# Shaping a Minibinder Against an LRAT Domain-Containing Protein

A tryptophan, the largest of the side chains, projects from a helix among the aromatic residues of this binding site. It belongs to the target, an LRAT domain-containing protein from Eleutherozoa, which is paired here with a three-helix minibinder of 71 residues. All structures are predicted, and each effect comes from comparing computed interface scores, not from measurement.

Target sequence: MGNVQNRFTSVDKVLLKCEPGDLIEILHPHSSFNHWAVYVGEGTVIHVRQPWIRRESLQSAAGLGRENYCAKLVRINNYKHIRVLKQAPQSAQKIVESAKEQLGMEWYNMQFYGCEMFAVRCRFGVKVDIWKEFYKSTEIERPSDTAVALSNPLVTYGHQQHEF

Starting binder: QDLNRELDFDEFKETAKRDLTERLKAAGGNSDDAFELMQSIFKTLFEVFVLYKRNGQRFTLATFREVAARL

Backbone model:
């Protein structure tokens, strides 16, 4: 698999290419946080859709027919986590089985690490903590302007960090 | 509770989990919108924590509370 992330595109185009075990990233136009799901075949995904882990069509997960006429863009993204994890994904069969075993469960352990952690653990194993791996690797490419402002005490009181 | 003790990453995670769980309960919801908001706040808190560590700054429980209050 290549190291280049796919472009976001229509659900229909992704459905032509995705295979069971793929991770699907769903663009969230009004959030700094995208949604993640596990593709399990036959046009369907398993994901955290609060309050539980559920199966539904990728079309439904992307909001088709439930919002205005603009469907959410999606992509296959098996590459984001490989940069920080030094292990192969599980087999497609194990990935799908892991997702199916959790159907109907409430996602309490990682509610705030949420849908991404669920998908990653299906693909790479239940003991993975992807946020800890991001922290260890220092892989924050472009922190939000809000985070930058809040990380500098002088931005809270002024422009630059100074001793006084 | 020692407000001046520096948090490591695991302590940061648990502190953030408690704070965001309480916010979710106060919002009275299990809606996708509420969880999306909490995940966005977590991502910002995570970024602040990493930036503090990169800059050699102490991220304490007091720091967490001050930053979280602005989110």
């Amino acid at each position: 698999m290549g190291n280049v992330q796919n472009r976001f595109t229509s659900v229909d185009k992704v459905l032509l290419k995705c295979e069971p075990g793929d991770l699907i990233e769903i663009l969230h136009p009004h959030s700094s946080f995208n949604h993640w799901a596990v593709y399990v075949g036959e046009g369907t995904v398993i994901h955290v859709r609060q309050p539980w882990i559920r199966r539904e069509s990728l079309q439904s997960a992307a909001g088709l027919g439930r919002e205005n006429y603009c469907a959410k863009l999606v992509r296959i993204n098996n590459y984001k986590h490989i940069r920080v994890l030094k292990q192969a994904p599980q087999s497609a069969q194990k990935i799908v089985e892991s997702a199916k075993e959790q159907l109907g469960m409430e996602w309490y352990n990682m509610q705030f690490y949420g849908c991404e952690m669920f998908a990653v653990r299906c693909r790479f194993g239940v003991k993975v903590d992807i946020w800890k791996e991001f922290y260890k690797s220092t892989e924050i490419e472009r922190p939000s302007d809000t985070a930058v402002a809040l990380s500098n005490p002088l931005v809270t009181y002024g422009h630059q960090q100074h001793e006084f | 509770q020692d407000l001046n003790r520096e948090l490591d990453f695991d302590e940061f995670k648990e502190t953030a989990k408690r704070d965001l769980t309480e916010r979710l309960k106060a919002a009275g919801g299990n809606s996708d919108d509420a969880f999306e908001l909490m995940q966005s706040i977590f991502k910002t808190l995570f970024e602040v924590f990493v930036l503090y560590k990169r800059n050699g700054q102490r991220f304490t429980l007091a720091t967490f509370r001050e930053v979280a209050a602005r989110l």

The binder's second helix runs from target R49 and Q50, past W131 and Y135, to the target helix bearing A147 and S151. Binder helix 1 also meets the W131 region, and helix 3 reaches target L150. Each step alters the running best and is compared with it.

## Step 1: N30Y+F35L

N30Y+F35L leaves predicted binding about the same. Binder loop residue N30 only grazes target Q50 and P51, whereas tyrosine lies against Q50 and Y108 and forms a backbone hydrogen bond with Q50. In helix 2, leucine preserves the contact of F35 with target Q50. The added contacts bring no net benefit, and the starting design stays.

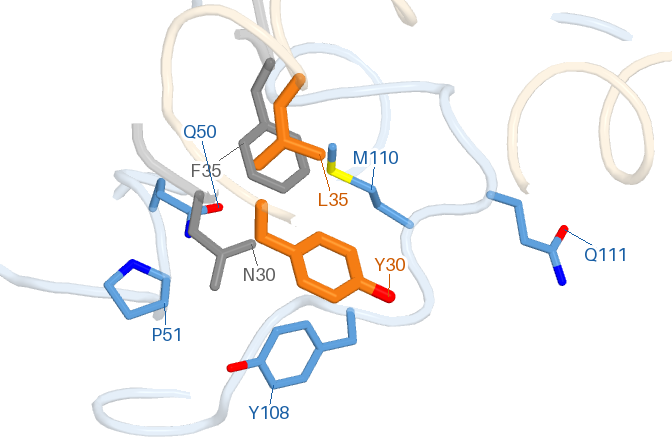
N30Y+F35L near target Q50, P51 and Y108, with old side chains gray, new ones orange and target residues blue. The close-ups each come from a single predicted structure, whose polar contacts are dashed; a bond that most other predictions lack is treated as absent in the text.

## Step 2: F9Y

With F9Y, the design is predicted to bind far worse. In binder helix 1, F9 nestles against target W131, K132 and Y135, but the tyrosine variant cannot be placed reliably. The added hydroxyl may be hard to accommodate in this particular sequence, though no contacts are available to show it. F9 is retained.

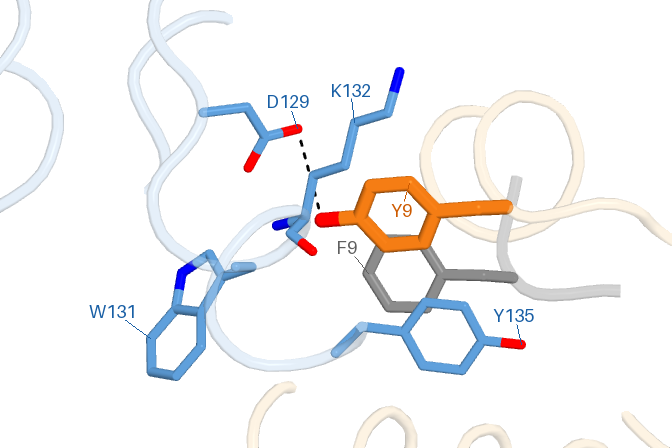
F9Y beside target D129, W131, K132 and Y135.

## Step 3: F49W

F49W is expected to hurt and is discarded. The original ring, in helix 2, rests against target Y135. With tryptophan the binding arrangement becomes uncertain, perhaps because the larger indole does not fit beside that tyrosine.

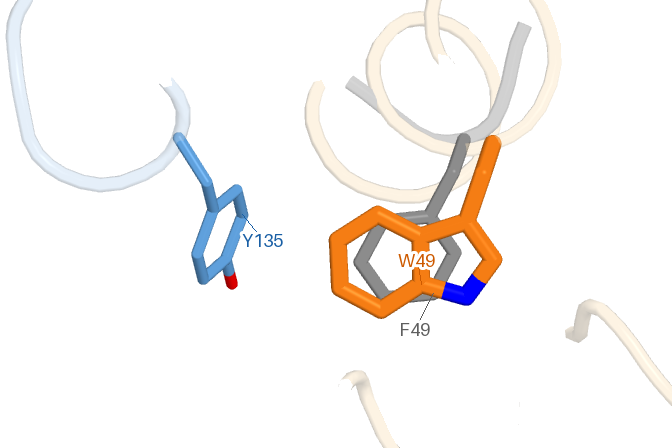
F49W beside target Y135.

## Step 4: L20F

The L20F variant is inferior by the score. L20, in binder helix 1, has no consistent target contact, so a lost interaction cannot explain the result. The variant yields no dependable complex, and its bulkier ring may disturb the binder's own packing. Leucine stays.

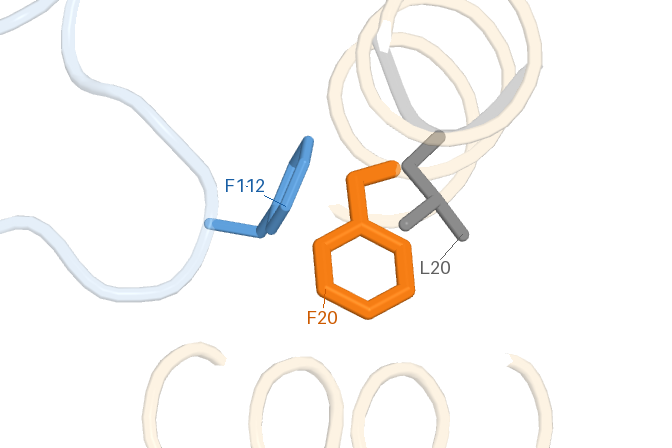
L20F near target F112.

## Step 5: L51E

L51E is predicted to bind worse and is dropped. In helix 2, leucine covers a largely nonpolar target patch formed by P143, A147, V148 and S151. Glutamate retains only S151, and binder R54 loses its hydrogen bond to the target T138 backbone. A carboxylate probably gains too little here to repay the loss of surrounding water.

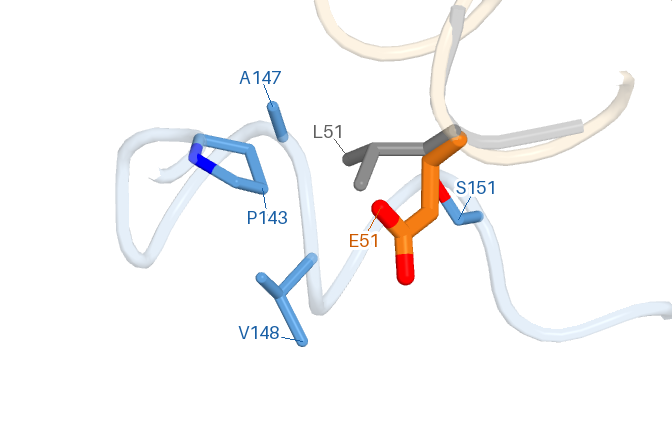
L51E with target P143, A147, V148 and S151.

## Step 6: R54Q+Q57N

Together, R54Q+Q57N are expected to hurt greatly, and neither is kept. Binder R54, in helix 2, hydrogen-bonds to the target T138 backbone, while binder loop residue Q57 skims target S151 and P153. The variant has no reliable placement. Shorter side chains may fail to reach these partners, but their effects cannot be separated.

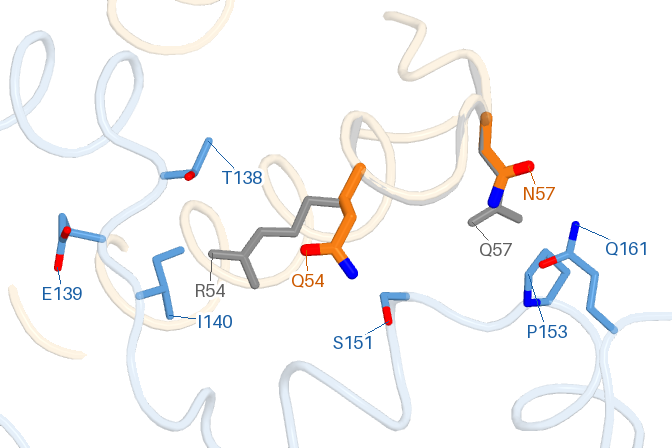
R54Q+Q57N laid onto the earlier design's pose, near target T138, I140, S151 and P153.

## Step 7: K17S

K17S is superior by the score and becomes the running best. The lysine in helix 1 leans on target F112, whereas serine touches target Q111 and hydrogen-bonds to its backbone. Binder F35 and M38 also gain contact with target M110. A small polar side chain plausibly lets this target loop settle closer to both helices.

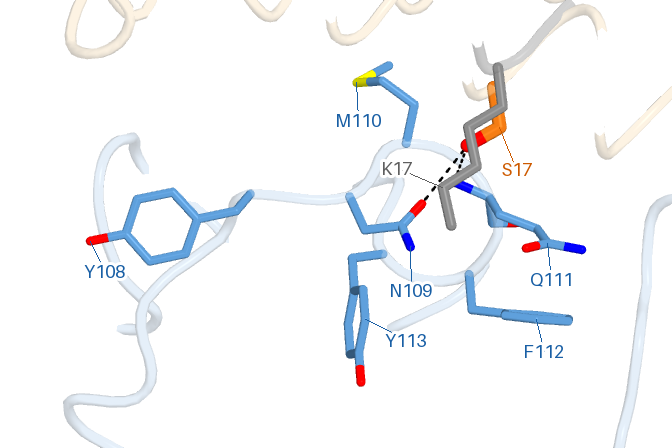
K17S beside target M110, Q111, F112 and Y113.

## Step 8: K43E+L51K

The K43E+L51K variant is predicted to bind far worse and is set aside. In the running best, binder K43 lies against target W131, and binder L51 covers the patch around target A147. The variant cannot be positioned with confidence. Reversing one charge on helix 2, or bringing another onto a nonpolar surface, could be responsible.

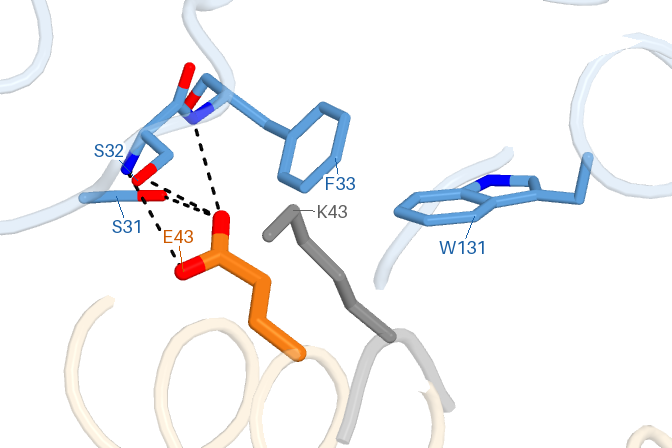
K43E with target S31, S32, F33 and W131.

## Step 9: F35Q

F35Q is expected to hurt, so phenylalanine remains. Its ring now spans target V48, Q50 and M110, of which glutamine keeps only Q50. Binder E36 also loses its hydrogen bond to target H28, although binder K43 gains one to the target S32 backbone. An amide seems a poor replacement against valine and methionine.

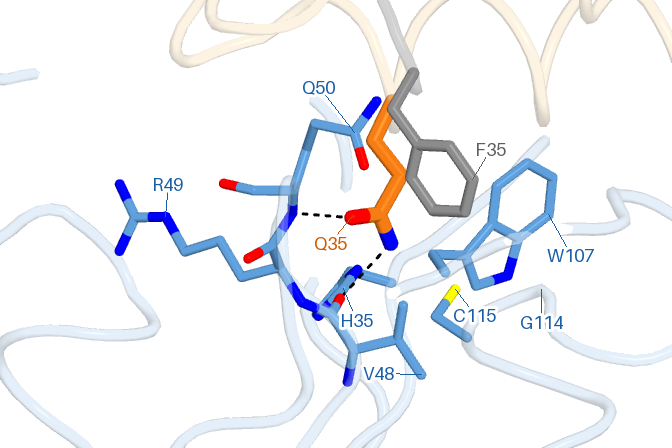
F35Q near target V48, R49 and Q50.

## Step 10: F42Y

By the score, F42Y is about level with the running best and is not adopted. This helix 2 ring exchanges target W131 for F112. Binder K43 gains contacts with target S32 and F33, while binder D32 and Q39 lose hydrogen bonds to the target backbone. The gains and losses appear to cancel.

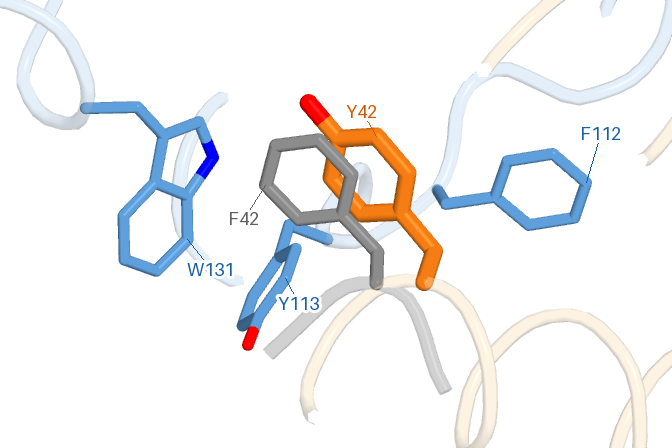
F42Y among target F112, Y113 and W131.

## Step 11: F46V

F46V is inferior by the score and is not retained. From helix 2, F46 reaches the target's aromatic cluster of W131, F134 and Y135, but valine reaches only W131. The binder shifts, gaining helix 1 contacts with target F112 and Y113 while its D32 loses contacts at target R49 and Q50. Valine is probably too short to seat the helix in the same way.

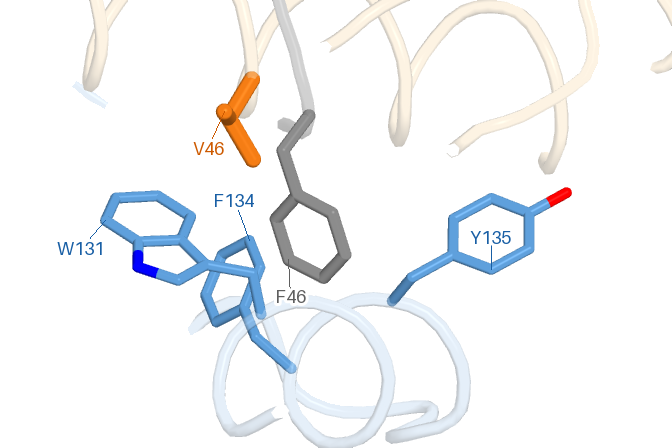
F46V facing target W131, F134 and Y135.

## Step 12: L24F+K53I

Predicted binding is far worse with L24F+K53I, and both are discarded. In helix 1, phenylalanine firms up a marginal contact with target Q50, while in helix 2 isoleucine meets target Y135 as lysine did. Other contacts rearrange: binder D32 loses contacts at target R49 and Q50 and pairs with target R66, and binder M38 leaves target M110. This reshuffling may be the cost, but neither substitution can be singled out.

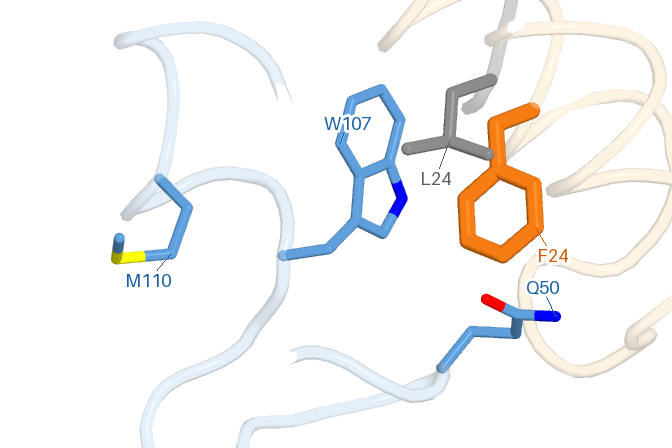
L24F near target Q50, W107 and M110.

## Step 13: Q39L

Q39L is expected to hurt severely. In helix 2, glutamine sits against target F33 and G114 and hydrogen-bonds to the C115 backbone. Leucine touches target F33 and F112, but its side chain cannot make that bond, and binder S17 and D32 also lose contacts. The amide likely helps fix the helix in position, and it stays.

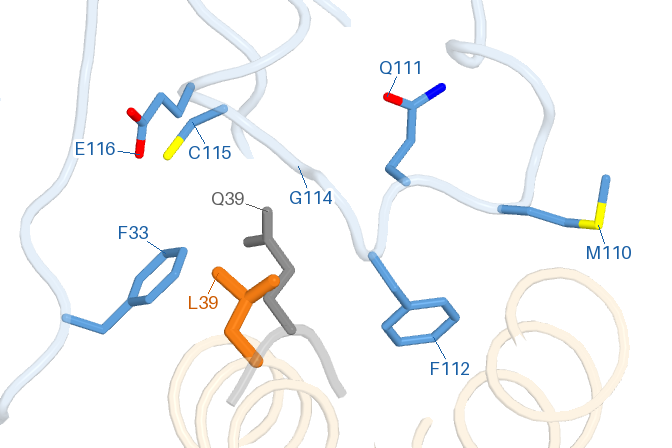
Q39L with target F33, F112, G114 and C115.

## Step 14: F9Y+L51I

The F9Y+L51I variant is predicted to bind better, and both substitutions join K17S in the running best. Tyrosine keeps the old ring's neighbors and adds hydrogen bonds to target D129 and the K132 backbone. Isoleucine covers the same patch as leucine, while binder K43 and R54 gain hydrogen bonds to the target backbone.

F9Y alone is far inferior in step 2, so its effect appears to depend on context. Binder S17, I51 or both may make the difference, and the gain cannot be assigned to either new substitution.

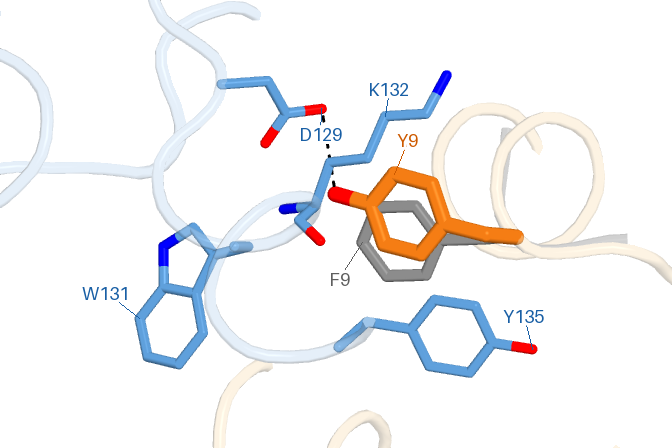
F9Y with target D129, W131, K132 and Y135.

## Step 15: M38D+R54W

M38D+R54W is far inferior by the score and is dropped. In helix 2, aspartate trades a nonpolar contact with target M110 for a hydrogen bond to Q50. Tryptophan forfeits the arginine's bond to the target S137 backbone and only brushes I140. Binder S17 and T21 also lose bonds to the target M110 backbone. Either substitution could account for the decline.

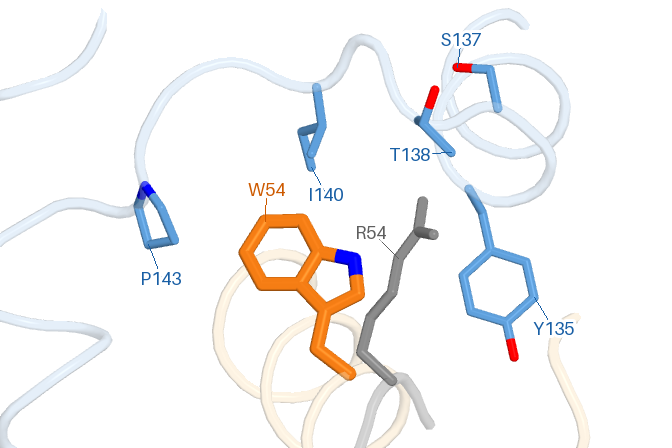
R54W near target S137, T138 and I140.

## Step 16: Y9F+K13Q

Y9F+K13Q is expected to make little difference, and the running best stands. Phenylalanine lacks the tyrosine's hydrogen bonds but still meets target W131, K132 and Y135. Nearby in helix 1, glutamine gives up the lysine's salt bridge to target D129 and contact with Y113. These polar links may add little, unless the substitutions offset each other.

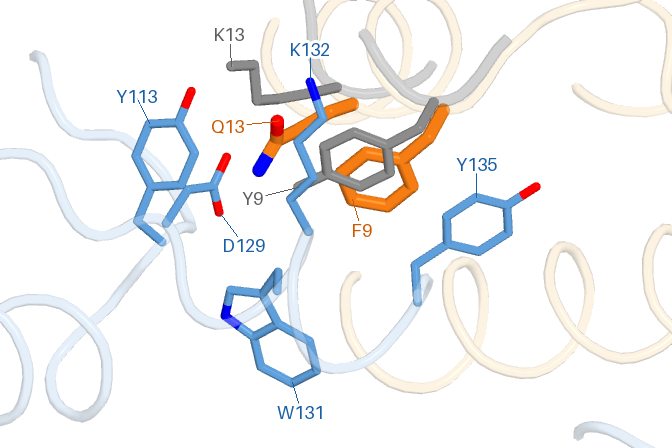
Y9F+K13Q beside target Y113, D129, W131 and K132.

## Step 17: F46Y

F46Y is expected to help and is carried forward. The ring still lies against target W131 and Y135, though no longer F134, and now hydrogen-bonds to the backbone of both. Binder L20 and F35 gain contact with target F112, while binder Y9 leaves target W131 and swaps its hydrogen bonds for one to target Y113. Tyrosine probably suits position 46 because it supplies aromatic bulk and finds partners for its hydroxyl.

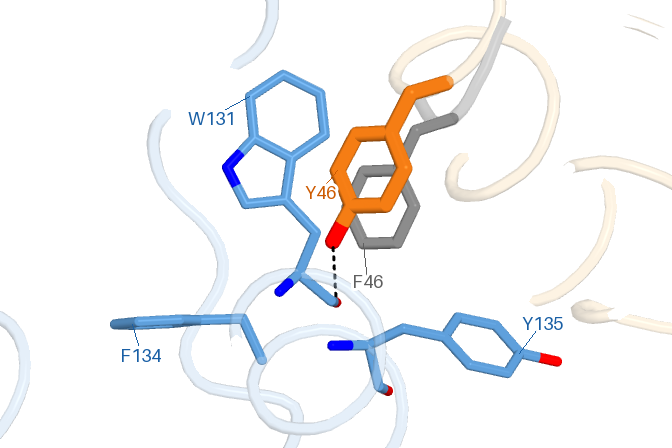
F46Y facing target W131, F134 and Y135.

## Step 18: Y9K

With Y9K, the design is predicted to bind far worse, so tyrosine stays. That residue bonds to target Y113 and rests against K132 and Y135, whereas the lysine variant gives no trustworthy arrangement. Losing the ring and placing a positive charge near target K132 are both plausible causes.

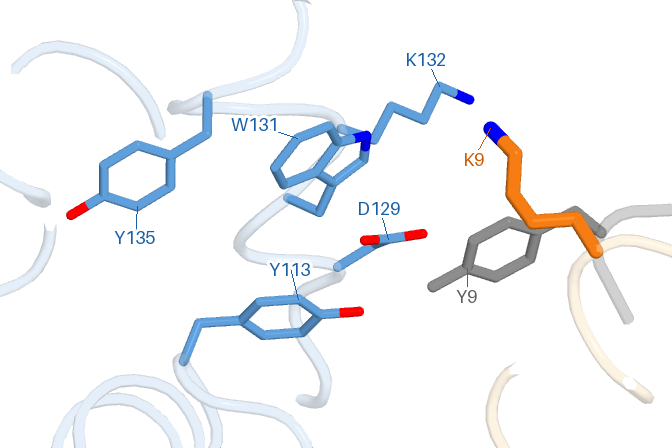
Y9K near target Y113, D129, K132 and Y135.

## Step 19: Y9F+T44I

Y9F+T44I is far inferior by the score and is not kept. Phenylalanine loses the bond to target Y113 but regains W131. In helix 2, isoleucine touches target T146 as well as A147. Binder Q39 loses its bond to the target F112 backbone, and binder F42 loses contact with that residue. Step 16 might cast suspicion on T44I, but Y9F there has a different partner and no binder Y46, so the cause remains open.

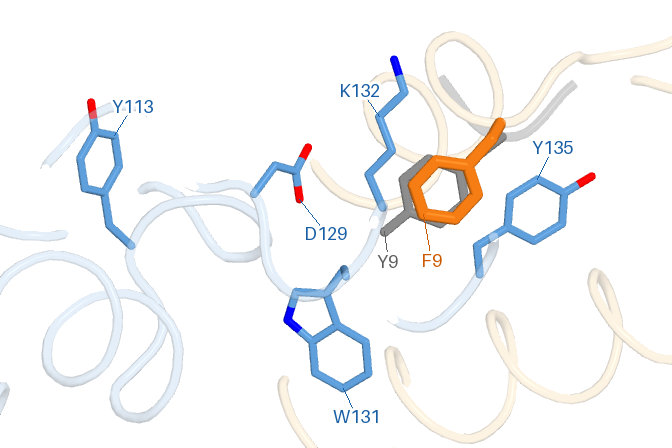
Y9F with target Y113, W131, K132 and Y135.

## The resulting design

The overall best is the design from step 17, carrying F9Y+K17S+F46Y+L51I. It is predicted to bind far better than the starting design, and its interface is modelled with confidence.

Final binder: QDLNRELDYDEFKETASRDLTERLKAAGGNSDDAFELMQSIFKTLYEVFVIYKRNGQRFTLATFREVAARL

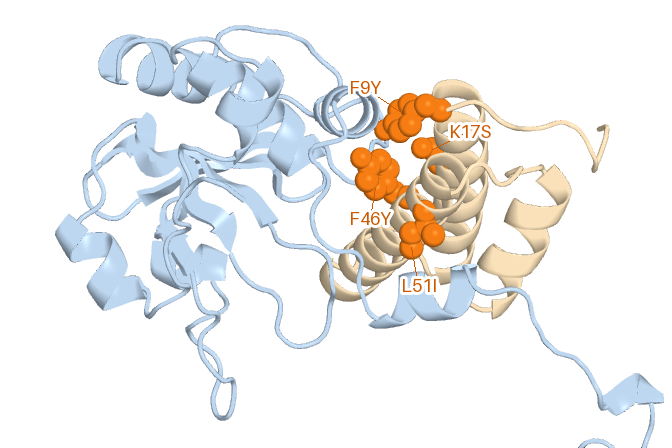
The whole final complex, with the target pale blue, the binder pale orange and side chains that differ from the start as orange spheres.

## What this target wants from a binder

The predictions favor aromatic side chains around target W131 and Y135, supplied by binder positions 9, 42, 46 and 49. Position 46 prefers tyrosine, which combines ring contact with bonds to the target backbone. Position 42 accepts phenylalanine or tyrosine, position 9 takes either depending on the surrounding sequence, and position 49 prefers phenylalanine to tryptophan.

Toward one end of helix 2, the favored designs place a branched nonpolar residue, leucine or isoleucine, at position 51 against target P143, A147 and V148. Toward the other, they meet the target loop around M110 and F112 with nonpolar residues at 35 and 38, a hydrogen-bonding glutamine at 39 and, from helix 1, a small serine at 17. Binder K43 and R54 are reasonable to retain, although they are replaced only in paired substitutions. Binder D10, D32 and E47 make polar links to target K132, R49 and S144, respectively, whose value is untested.

The predictions disfavor charge at binder position 51, lysine at 9, valine at 46, glutamine at 35, leucine at 39 and phenylalanine at 20. They also show that extra contacts need not improve a design, and that a substitution disfavored in one sequence can belong to a better design in another.